Researcher: The target is the RNA polymerase subunit sigma-70 from Prevotella, possibly only one domain of it. Sigma factors guide RNA polymerase to promoters. The binder is a 70-residue minibinder. Here are both chains as they stand at the outset.

Target sequence: MAETEIHLIEGLRQQSPKAQQETLELFGRNVWAQVVRIVSCTEDAEEIYQDVFVKAFNNIDRYDGEKASLKTWLLRIAYNESVSFLRHSKTKTISLEDYGNDSDNISEEEMERIIGRPDNENIHMLRSAIQRLTPEEQALITMFYYDDLSMNDIAFVTGSTPSTIGSRLSRTRKKICKIIKNIRL
Starting binder: MKKKYKKLLEILEKQHEEKQKRYEEIMKEIKKTKASKGKKRKLLLSLLALFYQIASSWYAIEELLKELKK

Backbone model:
């Protein structure tokens, strides 16, 4: 555990407003990205976002730094609150296009060719493909590629196993490639 | 507030450039490599990860630029 994170956690356990503000500044964007990927209605996402930090600060004594970093622990709360909201809500806000067939076996070399180099056109194409994924798939991509979480971390967040997360990532990457091929047609 | 956003933009742009430079380094390593099939696959997975990260960084910069124009 990093020395700066240890000081932050101690401040959070003392309910320090400064530590709480620093936590929001450090991890707020990660939490927001997670929530909005699962709950696309902005008003609901804002409520859930606030609830995540309220819950985190009220339950900081339960945080175990040996099991997860503070960032990962916050993202677990965000994931759970967002999925719980989605399951109690009957409103469907997910993209209507779902190319969930991942029967194709696409190599890493082929994925690189399909996605291309990271120029503006291909970046826009990748974003479009990700937006067509299910909320759970979008959250997985966000956690792995954008939040830089390990498969162990993501397993912790989602209540799954690293092996299951690895399989889901593989299928999701292939699904992204299939979507990109279909958009370009 | 805009001064804070301009400092954040500077940080994001530097990180974005570093990721692009890393992408090009790995591309060069793949092209010149006599590496085993396993090492080449790991390098390709790294390229894919960097692409996702570059895309995320690009959109973060775009969003911040929109905020600065408000």
């Amino acid at each position: 555990m990093a020395e700066t994170e240890i000081h932050l956690i101690e401040g959070l356990r003392q309910q320090s407003p400064k530590a709480q503000q620093e936590t929001l500044e450090l991890f707020g964007r990660n939490v927001w990205a997670q929530v909005v990927r699962i709950v696309s209605c902005t008003e609901d996402a804002e409520e859930i976002y606030q609830d995540v930090f309220v819950k985190a600060f009220n339950n900081i004594d339960r945080y175990d730094g040996e099991k997860a970093s503070l960032k990962t622990w916050l993202l677990r709360i965000a994931y759970n609150e967002s999925v719980s909201f989605l399951r109690h809500s009957k409103t469907k806000t997910i993209s209507l296009e779902d190319y969930g067939n991942d029967s194709d076996n696409i190599s890493e070399e082929e994925m690189e060719r399909i996605i291309g180099r990271p120029d503006n056109e291909n970046i826009h194409m990748l974003r479009s493909a990700i937006q067509r994924l299910t909320p759970e798939e979008q959250a997985l991509i966000t956690m792995f590629y954008y939040d830089d979480l390990s498969m162990n971390d993501i397993a912790f967040v989602t209540g799954s196993t690293p092996s299951t997360i690895g399989s889901r990532l593989s299928r999701t990457r292939k699904k992204i490639c299939k979507i990109i091929k279909n958009i370009r047609l | 507030m805009k001064k804070k956003y301009k400092k954040l933009l500077e940080i994001l742009e530097k990180q974005h450039e570093e990721k692009q430079k890393r992408y090009e380094e790995i591309m060069k390593e793949i092209k010149k490599t006599k590496a085993s099939k396993g090492k080449k696959r790991k390098l390709l997975l790294s390229l894919l990860a960097l692409f996702y990260q570059i895309a995320s960084s690009w959109y973060a910069i775009e969003e911040l630029l929109k905020e600065l124009k408000k």

How does the starting design sit?

Modeller: One caution first: nobody has measured binding here, and every structure and effect we discuss is a structure prediction model's output. In the modelled complex, helix 2 of the binder does most of the work. Its Arg41, Leu44 and Leu45 lie against an acidic stretch of the target, Glu108, Glu109 and Glu112, with a salt bridge from Arg41 to Glu108. Further along, Phe51 covers Ile115, Pro118 and their neighbors, Tyr52 sits among Leu126, Ile141, Tyr145 and Ile176, and Trp58 and Tyr59 reach Ile123 and His124. Helix 1 adds Tyr23, against the target's Pro118, and Glu24, in a salt bridge with its Arg117.

Researcher: Start with Y52F, in the middle of helix 2. It removes a hydroxyl and keeps the ring. What happens?

Modeller: Y52F is predicted to stabilize the complex, so it becomes the baseline. Tyr52 already touches the target's Leu126, Ile141, Tyr145 and Ile176. Phe52 keeps all of these and also reaches Ile130 and Tyr146. A likely reason is that a purely nonpolar ring suits this largely greasy pocket better than one carrying a hydroxyl.

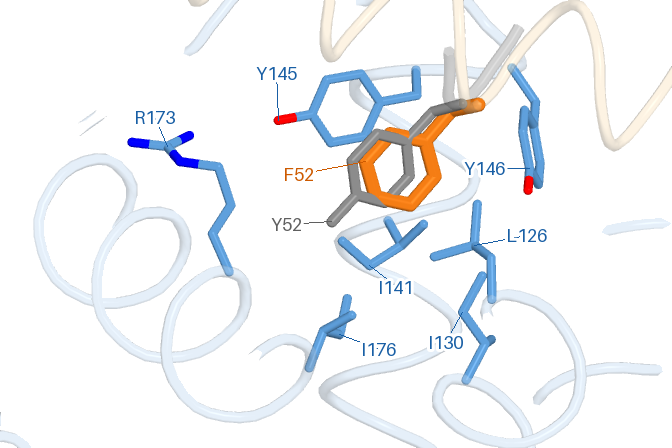
Y52F in close-up, with the old side chain gray, the new one orange and the target's residues, including Leu126, Ile141, Tyr145 and Ile176, in blue. In every panel, a dashed line is a polar contact in that particular model; the text follows the consensus of the predictions, so the two can differ.

Researcher: Two residues further on, I54N swaps a greasy side chain for a polar one of moderate size. Does the complex tolerate it?

Modeller: No, I54N is predicted to destabilize the complex strongly, and the baseline stays as it was. Ile54 rests on the target's Pro118. With Asn54, the model no longer places the side chain with any confidence, so there are no new contacts to read. Presumably a polar amide is a poor partner for the nonpolar proline.

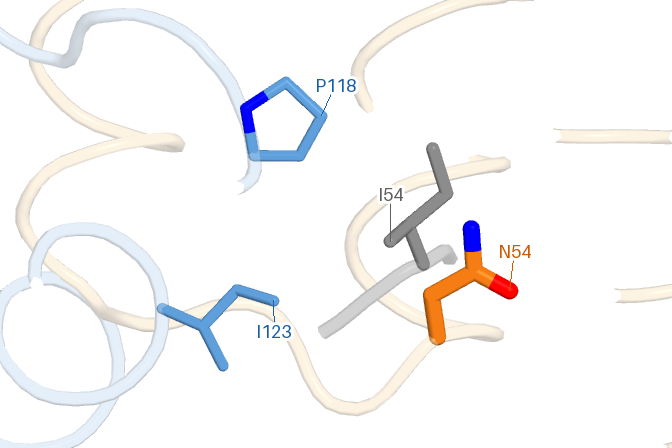
I54N, with the variant laid onto the earlier design's pose, near the target's Pro118 and Ile123.

Researcher: The next step changes two helix 2 positions together, L48I + S56H. One reshapes a greasy side chain, and the other puts an aromatic ring where there was a small hydroxyl.

Modeller: Together they are predicted to stabilize the complex, and both are carried into the new baseline. Leu48 lies against the target's Arg173 in the previous baseline, whereas Ile48 meets Glu108 and Met111. Position 56 touches Tyr146 both before and after. The larger, aromatic His56 may offer that tyrosine more surface than serine did, but neither mutation is tested alone, so the gain can't be divided between them.

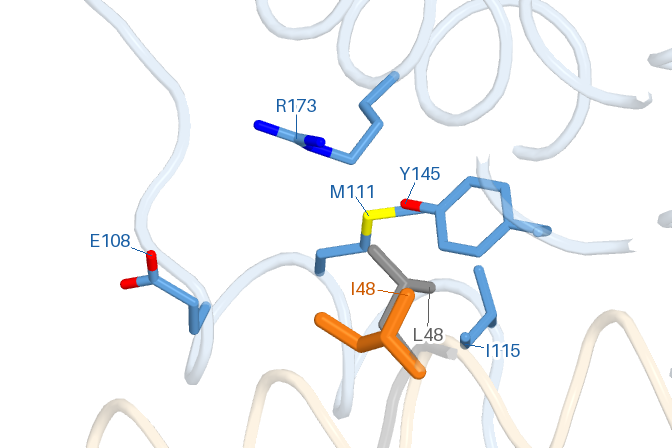
L48I, with the target's Glu108, Met111, Ile115, Tyr145 and Arg173.

Researcher: Over to helix 1 and Y23I, which trades an aromatic ring for a branched aliphatic chain.

Modeller: The prediction is a strong destabilization of the complex, so Tyr23 remains in the baseline. Tyr23 covers both Arg117 and Pro118 of the target; Ile23 keeps only Pro118. The whole pose shifts too. Binder Glu24 loses its salt bridge with Arg117, Lys40 loses one with Glu109, and Arg41 no longer packs against Glu108. Binder Tyr5 turns to residues of its own chain instead. It seems that an aliphatic side chain cannot replace the broad aromatic ring beside Arg117.

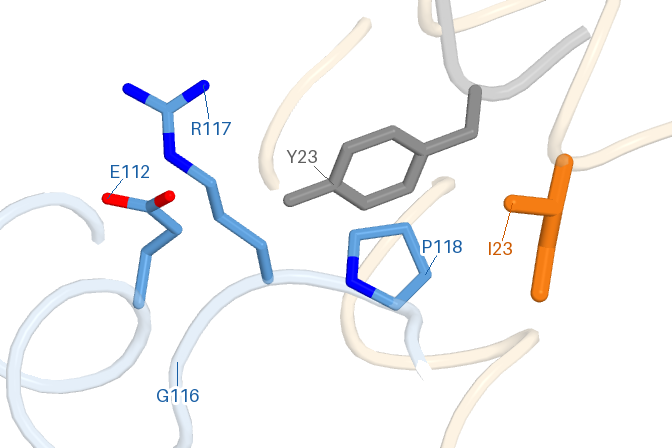
Y23I, with the target's Glu112, Gly116, Arg117 and Pro118.

Researcher: What about A49R in helix 2, a tiny side chain exchanged for a long, positively charged one?

Modeller: A49R is predicted to destabilize the complex, and the baseline is unchanged. That happens despite apparent gains: Ala49 touches only the target's Tyr145, while Arg49 keeps that contact, adds Phe144 and forms a salt bridge with Asp148. Elsewhere, the salt bridge from binder Lys40 to Glu109 disappears. One possible reason is that the site has little room for a bulky side chain, though the contacts don't settle it.

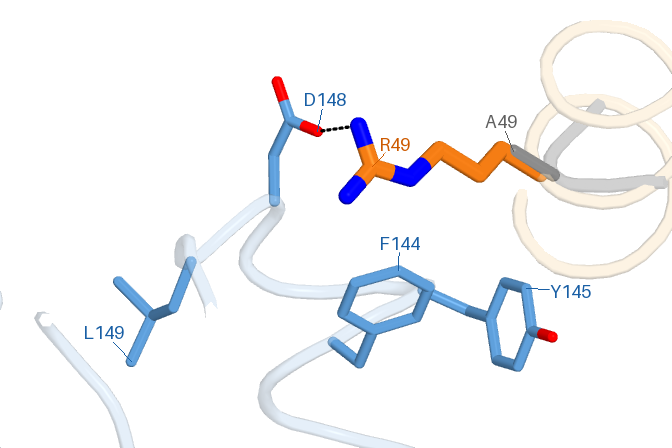
A49R, with the target's Phe144, Tyr145, Asp148 and Leu149.

Researcher: Back to position 23 with Y23V, another aliphatic replacement, smaller than isoleucine.

Modeller: Again the complex is predicted to be strongly destabilized, and Tyr23 is kept. Val23 holds on to the target's Pro118 but loses Arg117, just as Ile23 does. The pose moves in a similar way, costing the salt bridges from Glu24 to Arg117 and from Lys40 to Glu109. This time Ile54 also comes away from Pro118. The same inference fits: without the ring, too little covers Arg117.

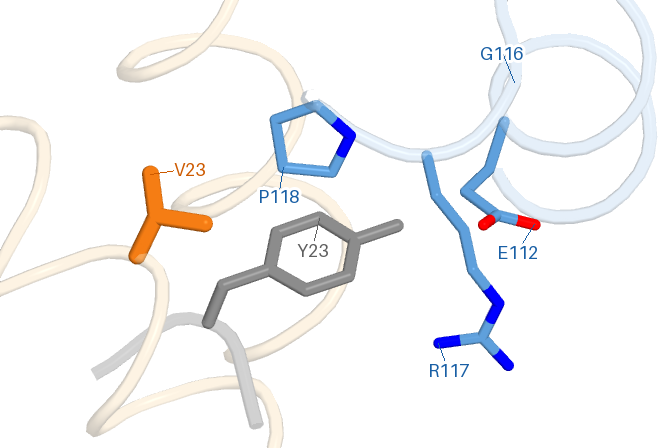
Y23V, with the target's Glu112, Gly116, Arg117 and Pro118.

Researcher: Arg117 is positively charged. Y23E would put a negative charge right beside it.

Modeller: Even so, Y23E is predicted to destabilize the complex, less severely than the two aliphatic mutations, and the baseline stands. Glu23 does form a salt bridge with the target's Arg117 and still touches Pro118. But Glu24 next door loses its own salt bridge with Arg117. The likely result is one charge pair exchanged for another, with the aromatic ring given up in the bargain.

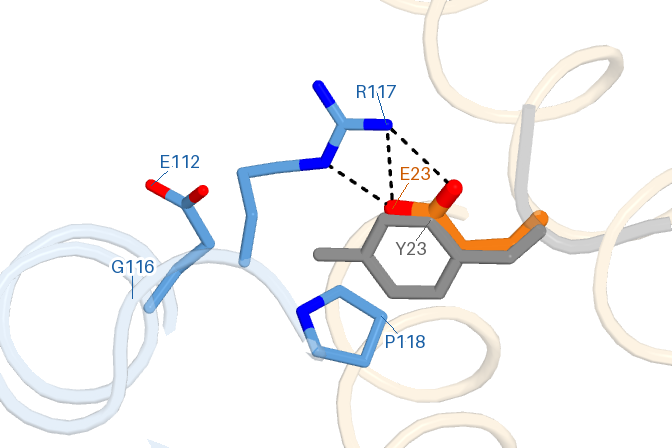
Y23E, with the target's Glu112, Gly116, Arg117 and Pro118.

Researcher: Now a pair in helix 2, L45Y + Q53E: a larger aromatic side chain at one site, a negative charge in place of a neutral amide at the other.

Modeller: The pair is predicted to destabilize the complex, so neither mutation is kept. Leu45 lies on Glu108; Tyr45 does too, and adds Phe144. Gln53 gives up more: its side chain hydrogen-bonds to the backbone of the target's Tyr145, and Glu53 has no lasting contact. Elsewhere, Gln20 gains a hydrogen bond to the backbone of Pro118 and Glu62 a salt bridge with Arg127, while Lys40 loses Glu109 and Trp58 loses its contacts with Asn120 and His124. The lost Gln53 bond may matter, but the two mutations can't be separated.

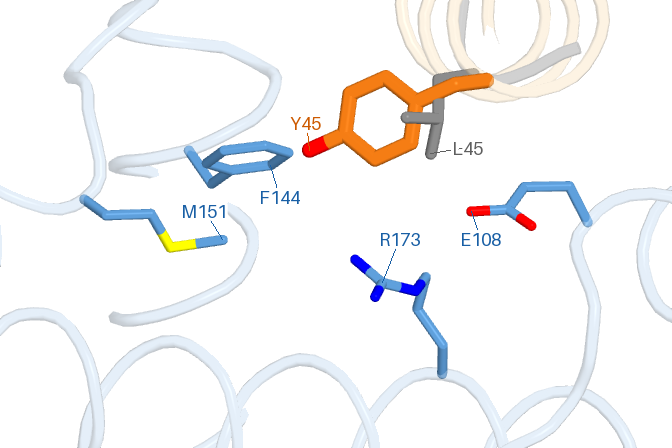
L45Y, with the target's Glu108, Phe144, Met151 and Arg173.

Researcher: F51Y adds a hydroxyl to a ring in the middle of helix 2. Does the extra polar group help?

Modeller: It is predicted to do the opposite and destabilize the complex; Phe51 stays. Phe51 spreads over the target from Ile115 to Pro118 and onto Asn122, Ile123 and Leu126. The Tyr51 side chain gains hydrogen bonds to the backbone of Ile115, Arg117 and Asn122, yet it no longer packs on Gly116, Asn122 or Ile123, and binder Tyr23 loses its packing on Arg117. Perhaps the polar hydroxyl is a poor fit for a mostly nonpolar site, even with partners to bond to.

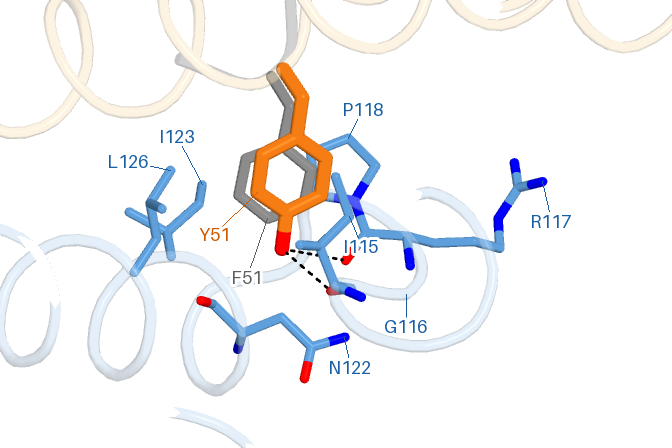
F51Y, with the target's Ile115, Gly116, Arg117, Pro118, Asn122, Ile123 and Leu126.

Researcher: Then R41A, which cuts a long charged side chain in helix 2 back to a methyl group.

Modeller: R41A is predicted to leave the stability of the complex about the same, and the baseline keeps Arg41. The arginine packs against the target's Glu108 and forms a salt bridge with it; Ala41 makes hardly any contact there. This suggests that the salt bridge adds little, despite its well-matched charges.

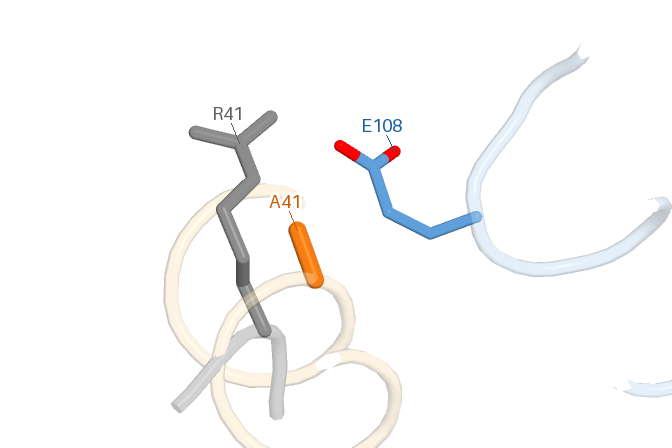
R41A, beside the target's Glu108.

Researcher: The next step joins the two helices: Y23Q + Y59T. Both replace an aromatic ring with a smaller polar side chain.

Modeller: This pair is predicted to destabilize the complex strongly, and both tyrosines remain. Tyr23 covers Arg117 and Pro118, while Tyr59 packs on Ile123, His124 and Arg127 and hydrogen-bonds to His124. Neither replacement is placed confidently, so the new contacts can't be described. Losing two rings at once plausibly strips away much packing, but how much each contributes is unknown.

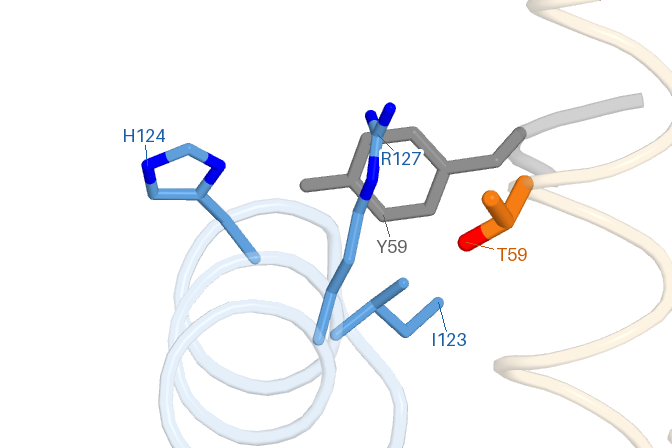
Y59T, with the target's Ile123, His124 and Arg127.

Researcher: Position 49 again, with A49V this time. It is a modest increase in size and carries no charge.

Modeller: Modest or not, A49V is predicted to destabilize the complex strongly, and Ala49 is retained. Val49 still touches the target's Tyr145, as alanine does. The one loss noted elsewhere is Tyr23's packing on Arg117. Extra bulk may again be the trouble, but these contacts don't explain so large an effect, or why valine fares worse than the bigger arginine.

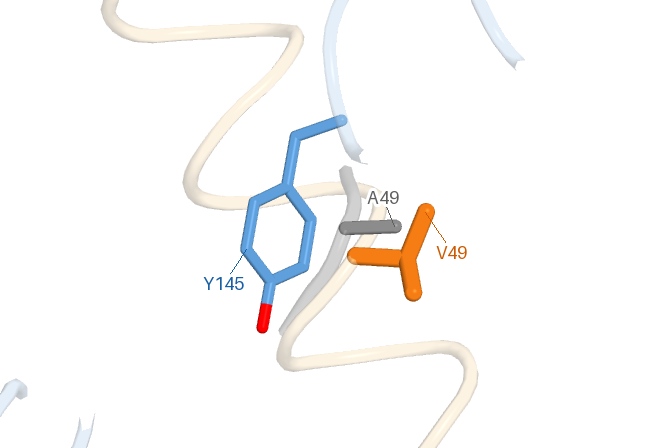
A49V, beside the target's Tyr145.

Researcher: K31N, in helix 1, removes a positive charge.

Modeller: Its predicted effect on the complex is close to neutral, so the baseline doesn't change. Neither Lys31 nor Asn31 has a steady contact with the target, which fits the lack of response.

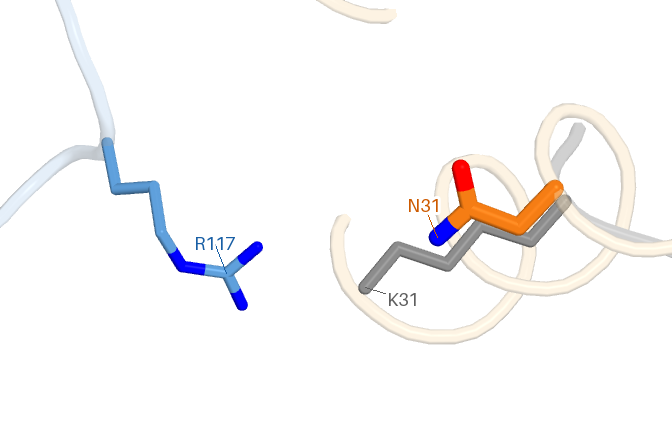
K31N, with the target's Arg117 as the nearest residue drawn.

Researcher: Position 51 once more. F51V gives up the ring for a much smaller greasy side chain.

Modeller: F51V is predicted to stabilize the complex, and it joins the baseline. The contacts alone would not suggest this. Val51 keeps only Ile115 and Pro118 out of everything Phe51 touches, and Trp58 loses its packing on Asn120. Valine does stay nonpolar, unlike the tyrosine tried here, but why it should beat phenylalanine is not clear from the contacts.

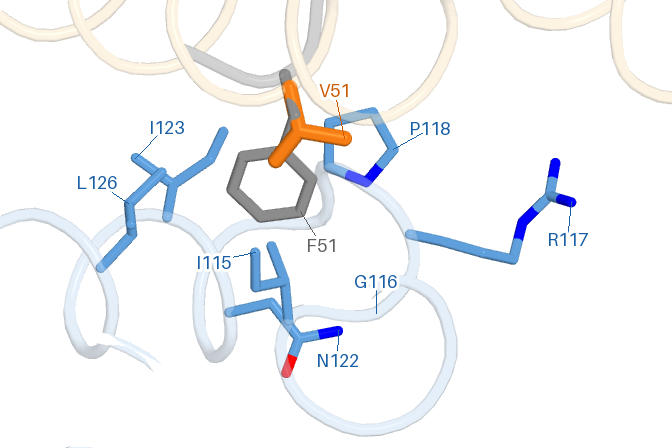
F51V, with the target's Ile115, Gly116, Arg117, Pro118, Asn122, Ile123 and Leu126.

Researcher: And L45R + L47V? The first adds a positive charge near the acidic stretch, and the second trims a greasy side chain.

Modeller: Together they are predicted to destabilize the complex strongly, and the baseline keeps both leucines. Arg45 stays on Glu108 and gains a salt bridge with it, but Arg41 loses its own. Val47 nearly loses touch with Glu112, where Leu47 packs. Ile48 picks up Glu108 and Glu112, and Gln20 bonds to the backbone of Pro118, while Tyr59 loses Ile123 and its hydrogen bond to His124. The new charge pair may merely replace the old one; which mutation does the harm stays open.

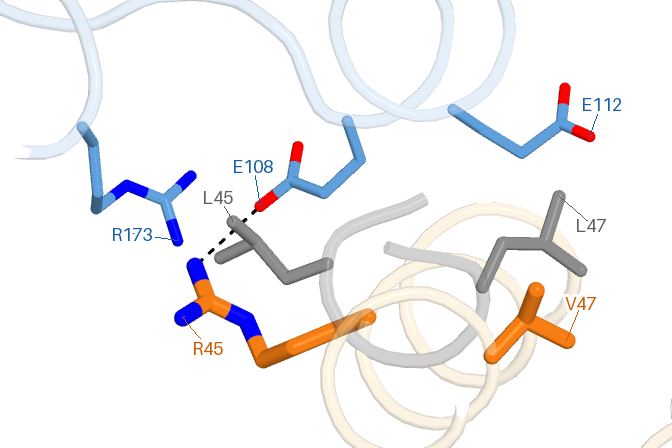
L45R + L47V, with the target's Glu108, Glu112 and Arg173.

Researcher: So which design comes out best?

Modeller: The baseline after F51V. It differs from the starting design by L48I, F51V, Y52F and S56H, is predicted to be far more stable in complex with the target, and has a confidently modelled interface.

Final binder: MKKKYKKLLEILEKQHEEKQKRYEEIMKEIKKTKASKGKKRKLLLSLIALVFQIAHSWYAIEELLKELKK

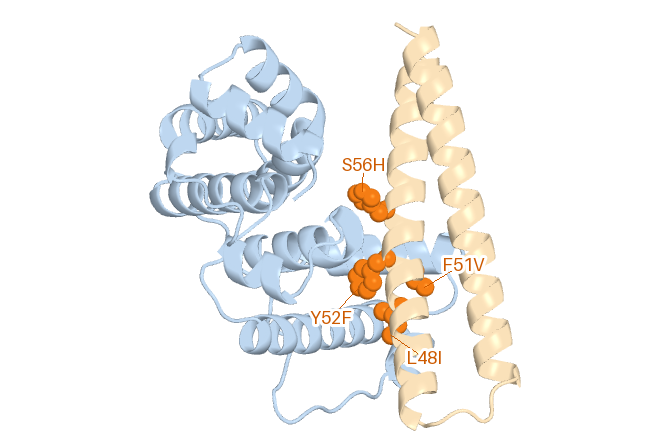
The whole final complex, target pale blue and binder pale orange, with the side chains that differ from the start shown as orange spheres.

Researcher: What does this target want from a binder?

Modeller: The predictions favor a mostly nonpolar face on helix 2, supported by an aromatic residue on helix 1. Position 23 needs its tyrosine beside Arg117 and Pro118: isoleucine, valine and glutamate each do worse alone, even though glutamate gains a salt bridge. Position 52 favors phenylalanine among Leu126, Ile130, Ile141, Tyr145 and Ile176. Position 51 should stay nonpolar, with valine ahead of phenylalanine and tyrosine behind both. Position 54 wants isoleucine rather than asparagine against Pro118, and position 49 wants to stay as small as alanine beside Tyr145.

Other lessons are looser. Ile48 and His56 are favored as a pair. Leu45, Leu47, Gln53 and Tyr59 look worth keeping, but they were changed only in combination with other mutations. Arg41 and Lys31 appear replaceable, at least by the one residue tried at each.

What to avoid is polarity at the greasy contacts, bulk at position 49, and trust in a new salt bridge or hydrogen bond for its own sake. Several mutations here gain one and are still predicted to destabilize the complex.